Engineer: The target is a bacterial MPN domain-containing protein, possibly one domain of it: MLSLERRYVDEVIAHAREDAPNECCGIIAGRDGRPTQLYRAVNAEASPYRYNVDPKDLLRIYRDLDNHGWDVLAIYHSHTHTEAYPSPTDVSLAAWPEAYYLIVSLADEAKPVLRAFRIQDGRVTEHELQVVDDAGAHLDAAR

The starting binder is a nanobody, numbered sequentially: DVQLQASGGGSVQAGGSLRLSCVASQNLSIFFELGWYRQVPGSQRERVALIVKEYTLYAGSVEGRFTISRDNAKNSIYLQMNNLKPEDSAVYYCRALGKNDYWGQGTQVTVSS

The two are predicted to dock like this:
């Protein structure tokens, strides 16, 4: 289960909308399974059909994680035309087996859909996304 | 499948140098990220030095003392470690990340004061 405060969910959706029709991407840092910071990243592909985190952004983010003792809790990206499920390309390029893959779909722009997965050895497993308010209370609307 | 063979560890006194090597069974050009990580028992594995495309990253604790490099002709990644400190003692793992995530078996570095 991935638990995120509302502000992280809102930021992922906002980033996806700002970058549309291109896919956005970024990293949510954490410690002990709790989110600590969200980093927007440049999609080096600049494409509506795939993403690749810009190498300079990735290394900048890694440096900041290391300075804080944080880990990669989630990698996120958007799908501007398809459902919130990892594409074959997403699975093939997955490089964070211990992180969540958070996918936001704007296939219906009025109703963005967020789903969380793990991708390990080419296998996709879906995990519950629990959205909490910024004080940690459970929010029903995101279920 | 890809195999990574790490070597070059050993025991040295503080201030000494070691050069770690990691030989891949595949051309290095197929990997997005190449690097060295280290782990002390009871702790999480930490990033030491990375190559992503033409960019490099070093942990703050090793910057200026360690240098990562690659030799594509030998399918090899290196970590030159200078001015070693007791805090650098760990098992060092090479990593090659591309279509899949590959790790070497580790090589022990022990720095005595």
């Amino acid at each position: 289960m991935l638990s995120l405060e509302r502000r992280y969910v809102d930021e992922v959706i906002a980033h996806a909308r700002e970058d549309a029709p291109n896919e956005c991407c970024g990293i949510i840092a954490g410690r002990d399974g709790r989110p600590t910071q969200l980093y927007r990243a440049v999609n080096a592909e600049a494409s509506p059909y795939r993403y690749n985190v810009d190498p300079k952004d990735l290394l900048r983010i890694y440096r900041d994680l290391d300075n804080h003792g944080w880990d990669v809790l989630a990698i996120y990206h958007s799908h501007t035309h398809t459902e919130a499920y990892p594409s074959p390309t997403d699975v093939s390029l997955a490089a964070w087996p211990e992180a969540y893959y958070l996918i936001v779909s704007l296939a219906d722009e009025a109703k963005p859909v967020l789903r969380a997965f793990r991708i390990q050895d080419g296998r996709v497993t879906e995990h519950e996304l629990q959205v909490v308010d910024d004080a940690g209370a459970h929010l029903d609307a995101a279920r | 499948d890809v195999q990574l063979q790490a070597s070059g560890g050993g025991s040295v006194q503080a201030g000494g140098s070691l050069r770690l090597s990691c030989v891949a069974s595949q051309n290095l050009s197929i990997f997005f990220e190449l690097g060295w990580y280290r782990q002390v028992p009871g702790s999480q594995r930490e990033r030491v030095a990375l190559i992503v495309k033409e960019y490099t990253l070093y942990a703050g604790s090793v910057e200026g003392r360690f240098t990562i490099s690659r030799d594509n002709a030998k399918n090899s990644i290196y970590l030159q470690m200078n001015n070693l400190k007791p805090e650098d003692s760990a098992v060092y793992y090479c990593r090659a990340l591309g279509k899949n995530d590959y790790w070497g078996q580790g090589t022990q570095v022990t720095v005595s004061s």

Where does it sit?

Analyst: On a helical stretch of the target from Pro55 to Asp66, a neighbouring patch from Ser92 to Glu98, and Gln120 to Gly122. Every structure and binding outcome here is computed, not measured.

Engineer: The first change to the binder is p.Lys99Leu. Lys99, in CDR3, only grazes target Ser92 and Ala94. Which version binds more tightly?

Analyst: Neither; they are predicted to be equivalent, so the start remains the incumbent. Leucine grazes target Ser92 and Leu93, suggesting that neither side chain contributes much.

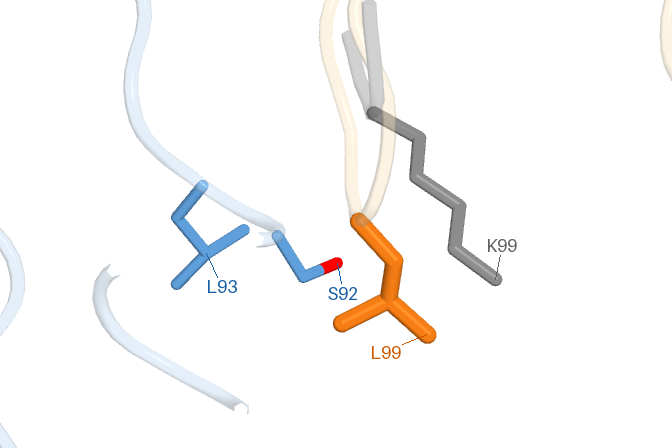
The binder's p.Lys99Leu near target Ser92 and Leu93, with the old side chain gray, the new one orange and target residues blue. The close-ups each come from a single predicted structure, whose polar contacts are dashed; a bond that most other predictions lack is treated as absent in the text.

Engineer: Leu97, in CDR3, rests against target Ala95. Can I order p.Leu97Glu without losing binding?

Analyst: No, predicted binding drops sharply, and no reliable pose emerges. A carboxylate is probably ill suited to that nonpolar contact.

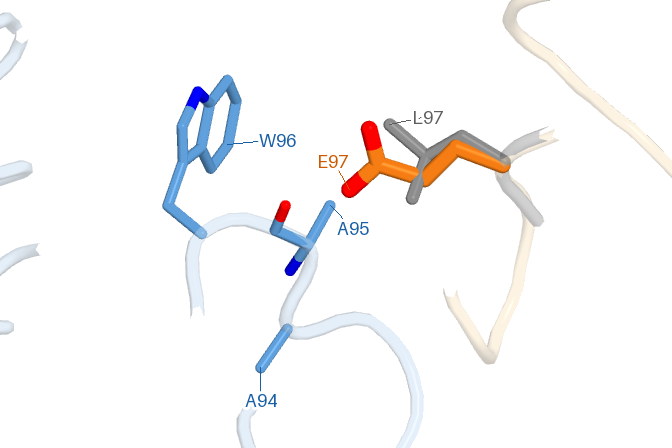
The p.Leu97Glu change near target Ala94, Ala95 and Trp96.

Engineer: Next is p.Tyr55Trp/p.Leu57Glu/p.Arg95His/p.Leu97Ile. In CDR2, Tyr55 touches target Pro55 and Lys56, and Leu57 touches target Leu59 and Arg63. In CDR3, Arg95 hydrogen-bonds to the backbone of target Ala95, which Leu97 also meets. Is binding preserved?

Analyst: No, it is predicted to be greatly reduced, with no dependable placement. Charging a packing leucine or shortening the arginine could each hurt, but their effects can't be separated.

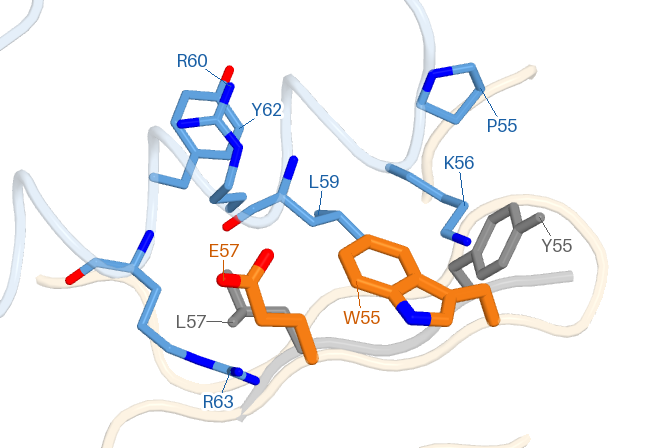
The p.Tyr55Trp/p.Leu57Glu changes near target Pro55, Lys56, Leu59 and Arg63.

Engineer: Suppose we introduce p.Tyr55Glu/p.Leu97Met/p.Lys99Arg/p.Asn100Ser. The first three start with the contacts already described, and Asn100 has no steady partner. What happens?

Analyst: Predicted binding improves, and this becomes the incumbent. Glu55 keeps the contacts with target Pro55 and Lys56, while flexible Met97 spreads across target Ala95, Trp96 and Pro97. Arg99 lies against target Ser92 and hydrogen-bonds to its backbone, and Ser100 hydrogen-bonds to target Asp121. The broader CDR3 footprint may explain the gain, though no single change can claim it.

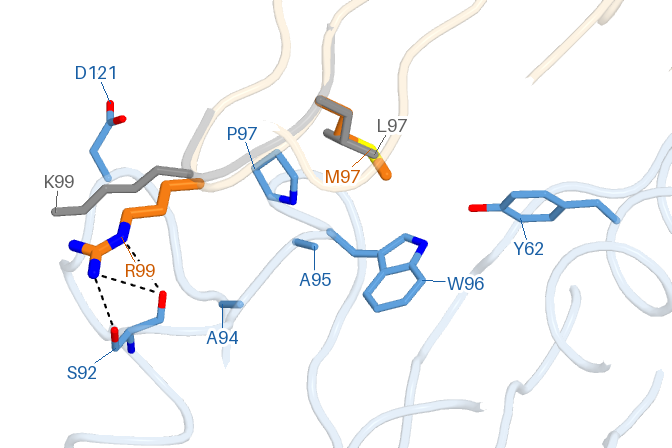
The p.Leu97Met/p.Lys99Arg changes near target Ser92, Ala95, Trp96, Pro97 and Asp121.

Engineer: Glu33, in CDR1, hydrogen-bonds to target Tyr62. Which binds more tightly, p.Glu33Lys or the incumbent?

Analyst: The incumbent, by a wide predicted margin; the variant finds no convincing pose. Lysine is longer, positive and cannot accept a hydrogen bond, so it probably fits poorly beside the tyrosine hydroxyl.

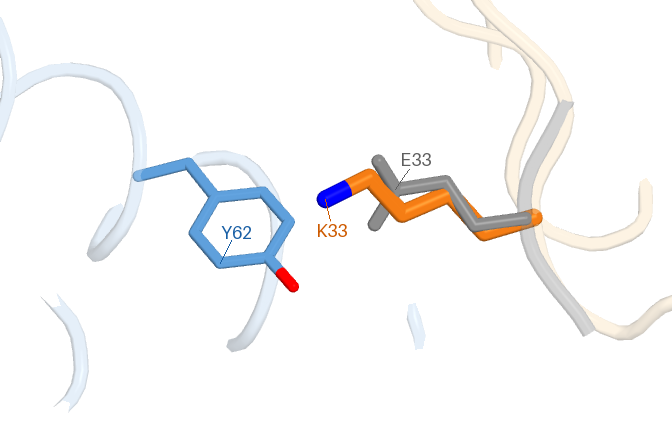
The p.Glu33Lys change beside target Tyr62.

Engineer: Is p.Glu55Gly/p.Leu57Arg/p.Ser100Gly/p.Tyr102Lys safe to order? Glu55 meets target Pro55 and Lys56, Leu57 meets target Leu59 and Arg63, Ser100 bonds to target Asp121, and Tyr102 has no lasting contact.

Analyst: No, expect a large loss of binding. The pose is too uncertain to read. The glycines remove contacting side chains, and Arg57 would bring positive charge near target Arg63; either may contribute.

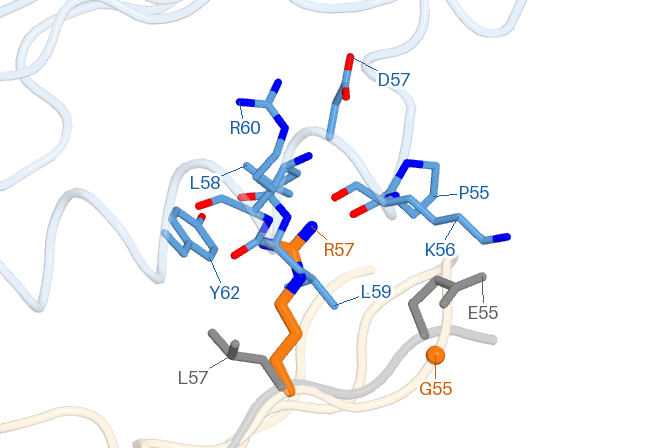
The p.Glu55Gly/p.Leu57Arg changes near target Pro55, Lys56, Leu59 and Tyr62.

Engineer: Leu50, in CDR2, leans on target Tyr62. Does binding survive p.Leu50Ala?

Analyst: It is predicted to fall steeply, with no trustworthy pose. Alanine is probably too short to reach the ring, leaving a gap in the nonpolar packing.

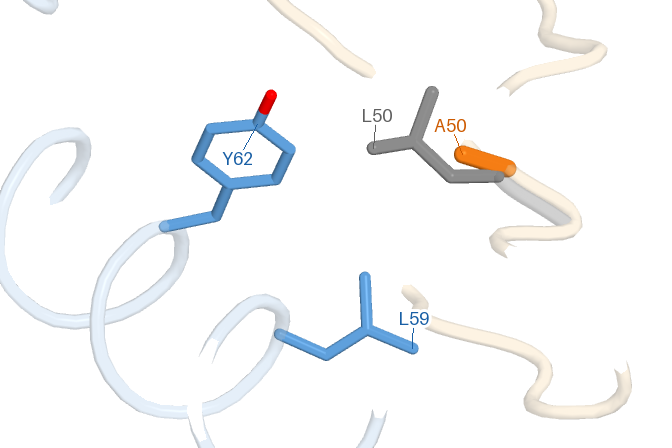
The p.Leu50Ala change near target Leu59 and Tyr62.

Engineer: What would p.Glu33Gln do, given Glu33's hydrogen bond to target Tyr62?

Analyst: Binding is predicted to improve, making this the incumbent. Gln33 keeps the bond and also presses against the tyrosine. Binder Glu55, Leu57 and Arg99 gain contact with target Leu59, Tyr62 and Asp121, respectively, while Met97 gives up target Ala95 and Trp96, and Arg99 its packing on target Ser92. A neutral amide probably offers the same reach at a lower cost of burial than either charge.

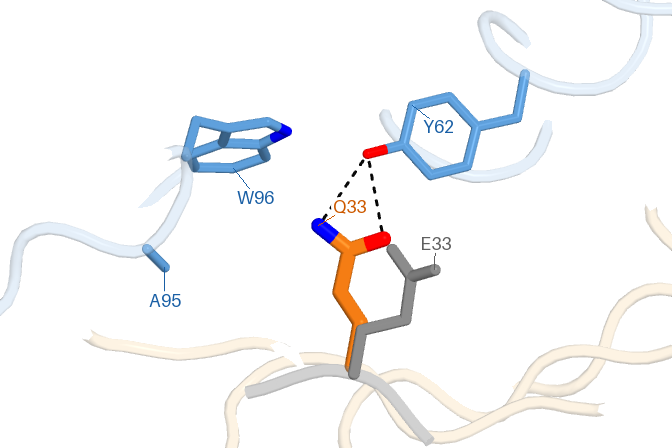
The p.Glu33Gln change near target Tyr62, Ala95 and Trp96.

Engineer: Asp101, in CDR3, sits close to target Glu98, which is also negative. How does p.Asp101Glu compare with the incumbent?

Analyst: The incumbent is predicted to bind far more tightly. Glu101 only brushes target Pro97. Binder Leu50 and Met97 gain some packing, but Arg99 loses its contact and backbone hydrogen bond with target Asp121. Keeping the charge on a longer side chain may displace the loop.

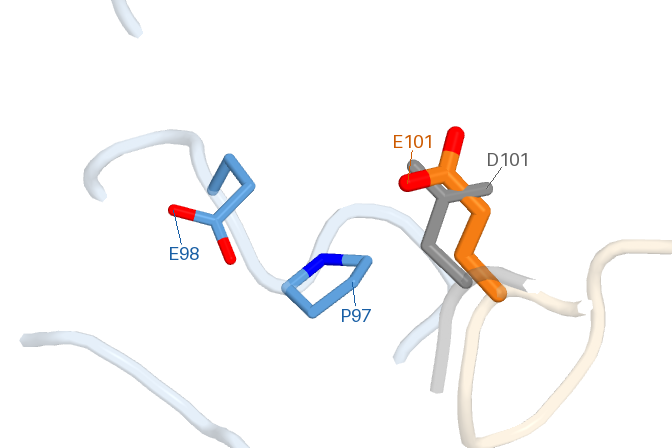
The p.Asp101Glu change near target Pro97 and Glu98.

Engineer: Can I safely order p.Leu50Phe/p.Val52Ile/p.Leu57Phe/p.Ser100Arg? Leu50 touches target Tyr62; Val52 touches target Pro55, Leu58 and Leu59; Leu57 touches target Leu59, Tyr62 and Arg63. Ser100 now just skims target Pro97 and Asp121.

Analyst: No, predicted binding is much weaker. Phe50 trades target Tyr62 for Leu59, Ile52 meets target Leu58 and Tyr62, Phe57 keeps the same partners, and Arg100 reaches target Asp121. Contacts remain plentiful and don't explain the loss, although enlarging several neighbours together may crowd the helix.

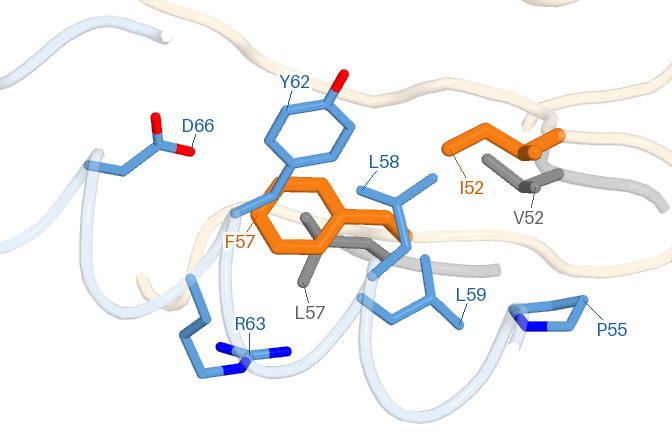
The p.Val52Ile/p.Leu57Phe changes near target Pro55, Leu58, Leu59, Tyr62 and Arg63.

Engineer: Is binding preserved with p.Thr56Phe/p.Met97Val/p.Gly98Ser/p.Asp101Asn? Thr56 grazes target Leu59, Met97 rests on target Pro97, Gly98 skims target Ala94 through Pro97, and Asp101 faces target Glu98.

Analyst: No, the prediction is weaker binding. Phe56 and Ser98 make only glancing contact, Val97 shifts to target Ala95, and Asn101 touches target Pro97 and hydrogen-bonds to target Glu98. However, binder Phe32 loses target Leu58 and Trp96, and Gln33 loses its packing on target Tyr62. Those CDR1 losses may outweigh the new bond.

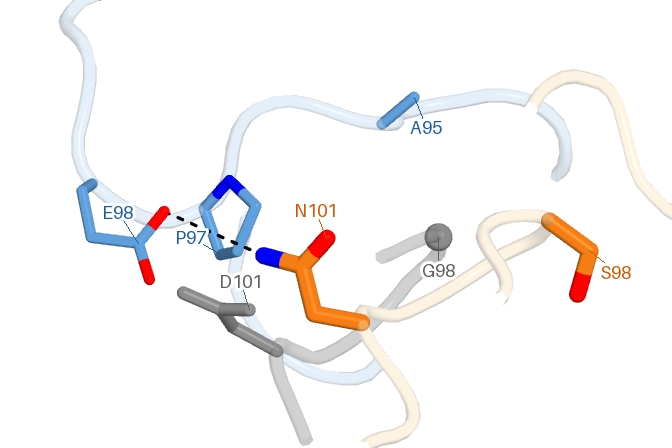
The p.Gly98Ser/p.Asp101Asn changes near target Ala95, Pro97 and Glu98.

Engineer: Suppose we make p.Phe32Leu/p.Gln33Arg/p.Leu57Arg/p.Asp101Ser. Phe32 spans target Leu58, Ala95 and Trp96, Gln33 and Leu57 both meet target Tyr62, and Asp101 still faces target Glu98. What follows?

Analyst: Predicted binding weakens greatly, and no credible pose forms. Arg33 recalls the lysine tried there, but losing the aromatic ring or charging position 57 could also be responsible.

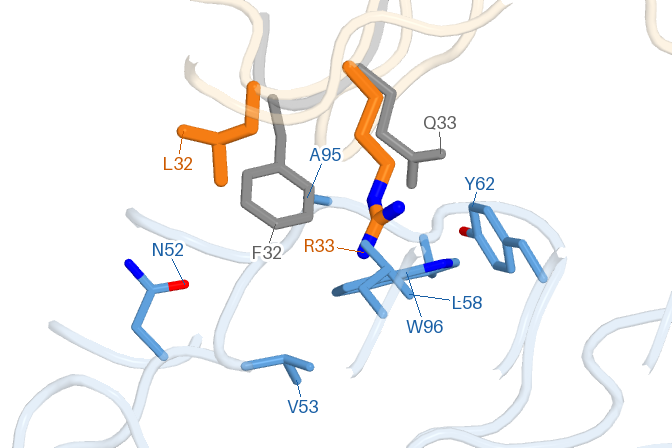
The p.Phe32Leu/p.Gln33Arg changes near target Leu58, Tyr62, Ala95 and Trp96.

Engineer: Take p.Asp101Ser alone, replacing the acid beside target Glu98. Does the variant or the incumbent bind more tightly?

Analyst: The variant, by prediction, so it becomes the incumbent. Ser101 hydrogen-bonds to target Glu98, and binder Met97 regains target Trp96. A small neutral donor likely turns repulsion into attraction. This suggests the previous step suffered from its other changes.

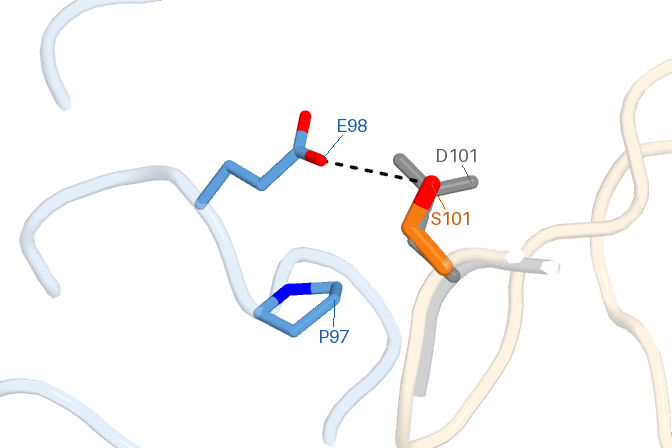
The p.Asp101Ser change near target Pro97 and Glu98.

Engineer: Could I order p.Leu57Phe/p.Gly98Gln/p.Arg99Thr/p.Ser100Pro without worry? Leu57 lies on target Leu59, Tyr62 and Arg63, Arg99 makes a backbone hydrogen bond with target Asp121, and Gly98 and Ser100 touch the target only lightly.

Analyst: No, binding is expected to drop a long way, and the pose shifts. Phe57 adds target Asp66, but Gln98 grazes target Asn52 and Pro55, while Thr99 and, faintly, Pro100 meet target Leu93. Removing glycine and adding proline may reshape CDR3, pulling it from target Asp121.

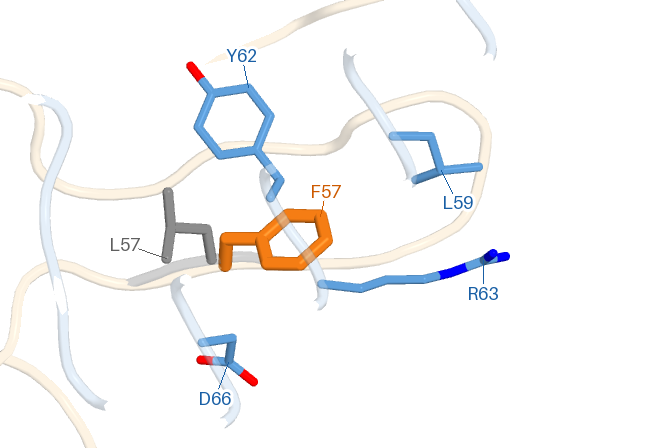
The p.Leu57Phe change near target Leu59, Tyr62, Arg63 and Asp66.

Engineer: Leu34, in CDR1, has no consistent target contact. Is binding preserved with p.Leu34Ala?

Analyst: No, predicted binding is reduced. Ala34 has no steady partner either, and binder Leu50 even gains target Leu59, so the contacts don't explain it. The leucine may support the nanobody's own fold.

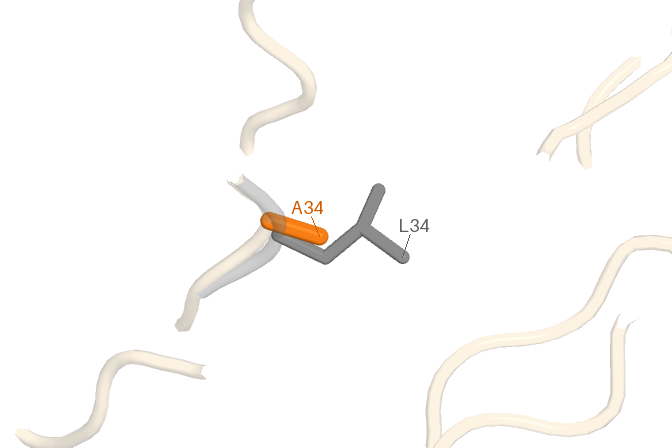
The p.Leu34Ala change, with no target residue close enough to draw.

Engineer: Which design comes out best overall?

Analyst: The one carrying p.Glu33Gln/p.Tyr55Glu/p.Leu97Met/p.Lys99Arg/p.Asn100Ser/p.Asp101Ser. Its interface is confidently modelled, and its predicted binding is far better than the start's: DVQLQASGGGSVQAGGSLRLSCVASQNLSIFFQLGWYRQVPGSQRERVALIVKEETLYAGSVEGRFTISRDNAKNSIYLQMNNLKPEDSAVYYCRAMGRSSYWGQGTQVTVSS

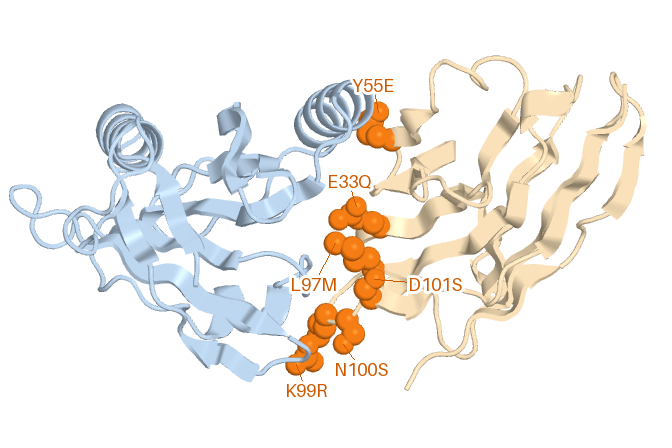
The final complex, target pale blue and binder pale orange, with side chains that differ from the start as orange spheres.

Engineer: So what does this target want from a binder?

Analyst: The predictions favor nonpolar packing against the target's helix from binder Phe32, Leu50, Val52 and Leu57, with neutral Gln33 hydrogen-bonding to target Tyr62. At the edges, binder Arg47, Glu63 and Arg95 form salt bridges with target Asp66, Arg63 and Glu98, respectively. In CDR3, they favor a nonpolar residue such as Met97 over target Trp96 and Pro97, a backbone that lets Arg99 reach target Asp121, and a small neutral donor at 101 for target Glu98.

They argue against lysine at binder position 33, acids at 97 or 101, and trimming Leu50 or Leu34 to alanine. Charge at 57 and extra bulk in CDR2 also look unfavorable, though that evidence comes only from combined changes.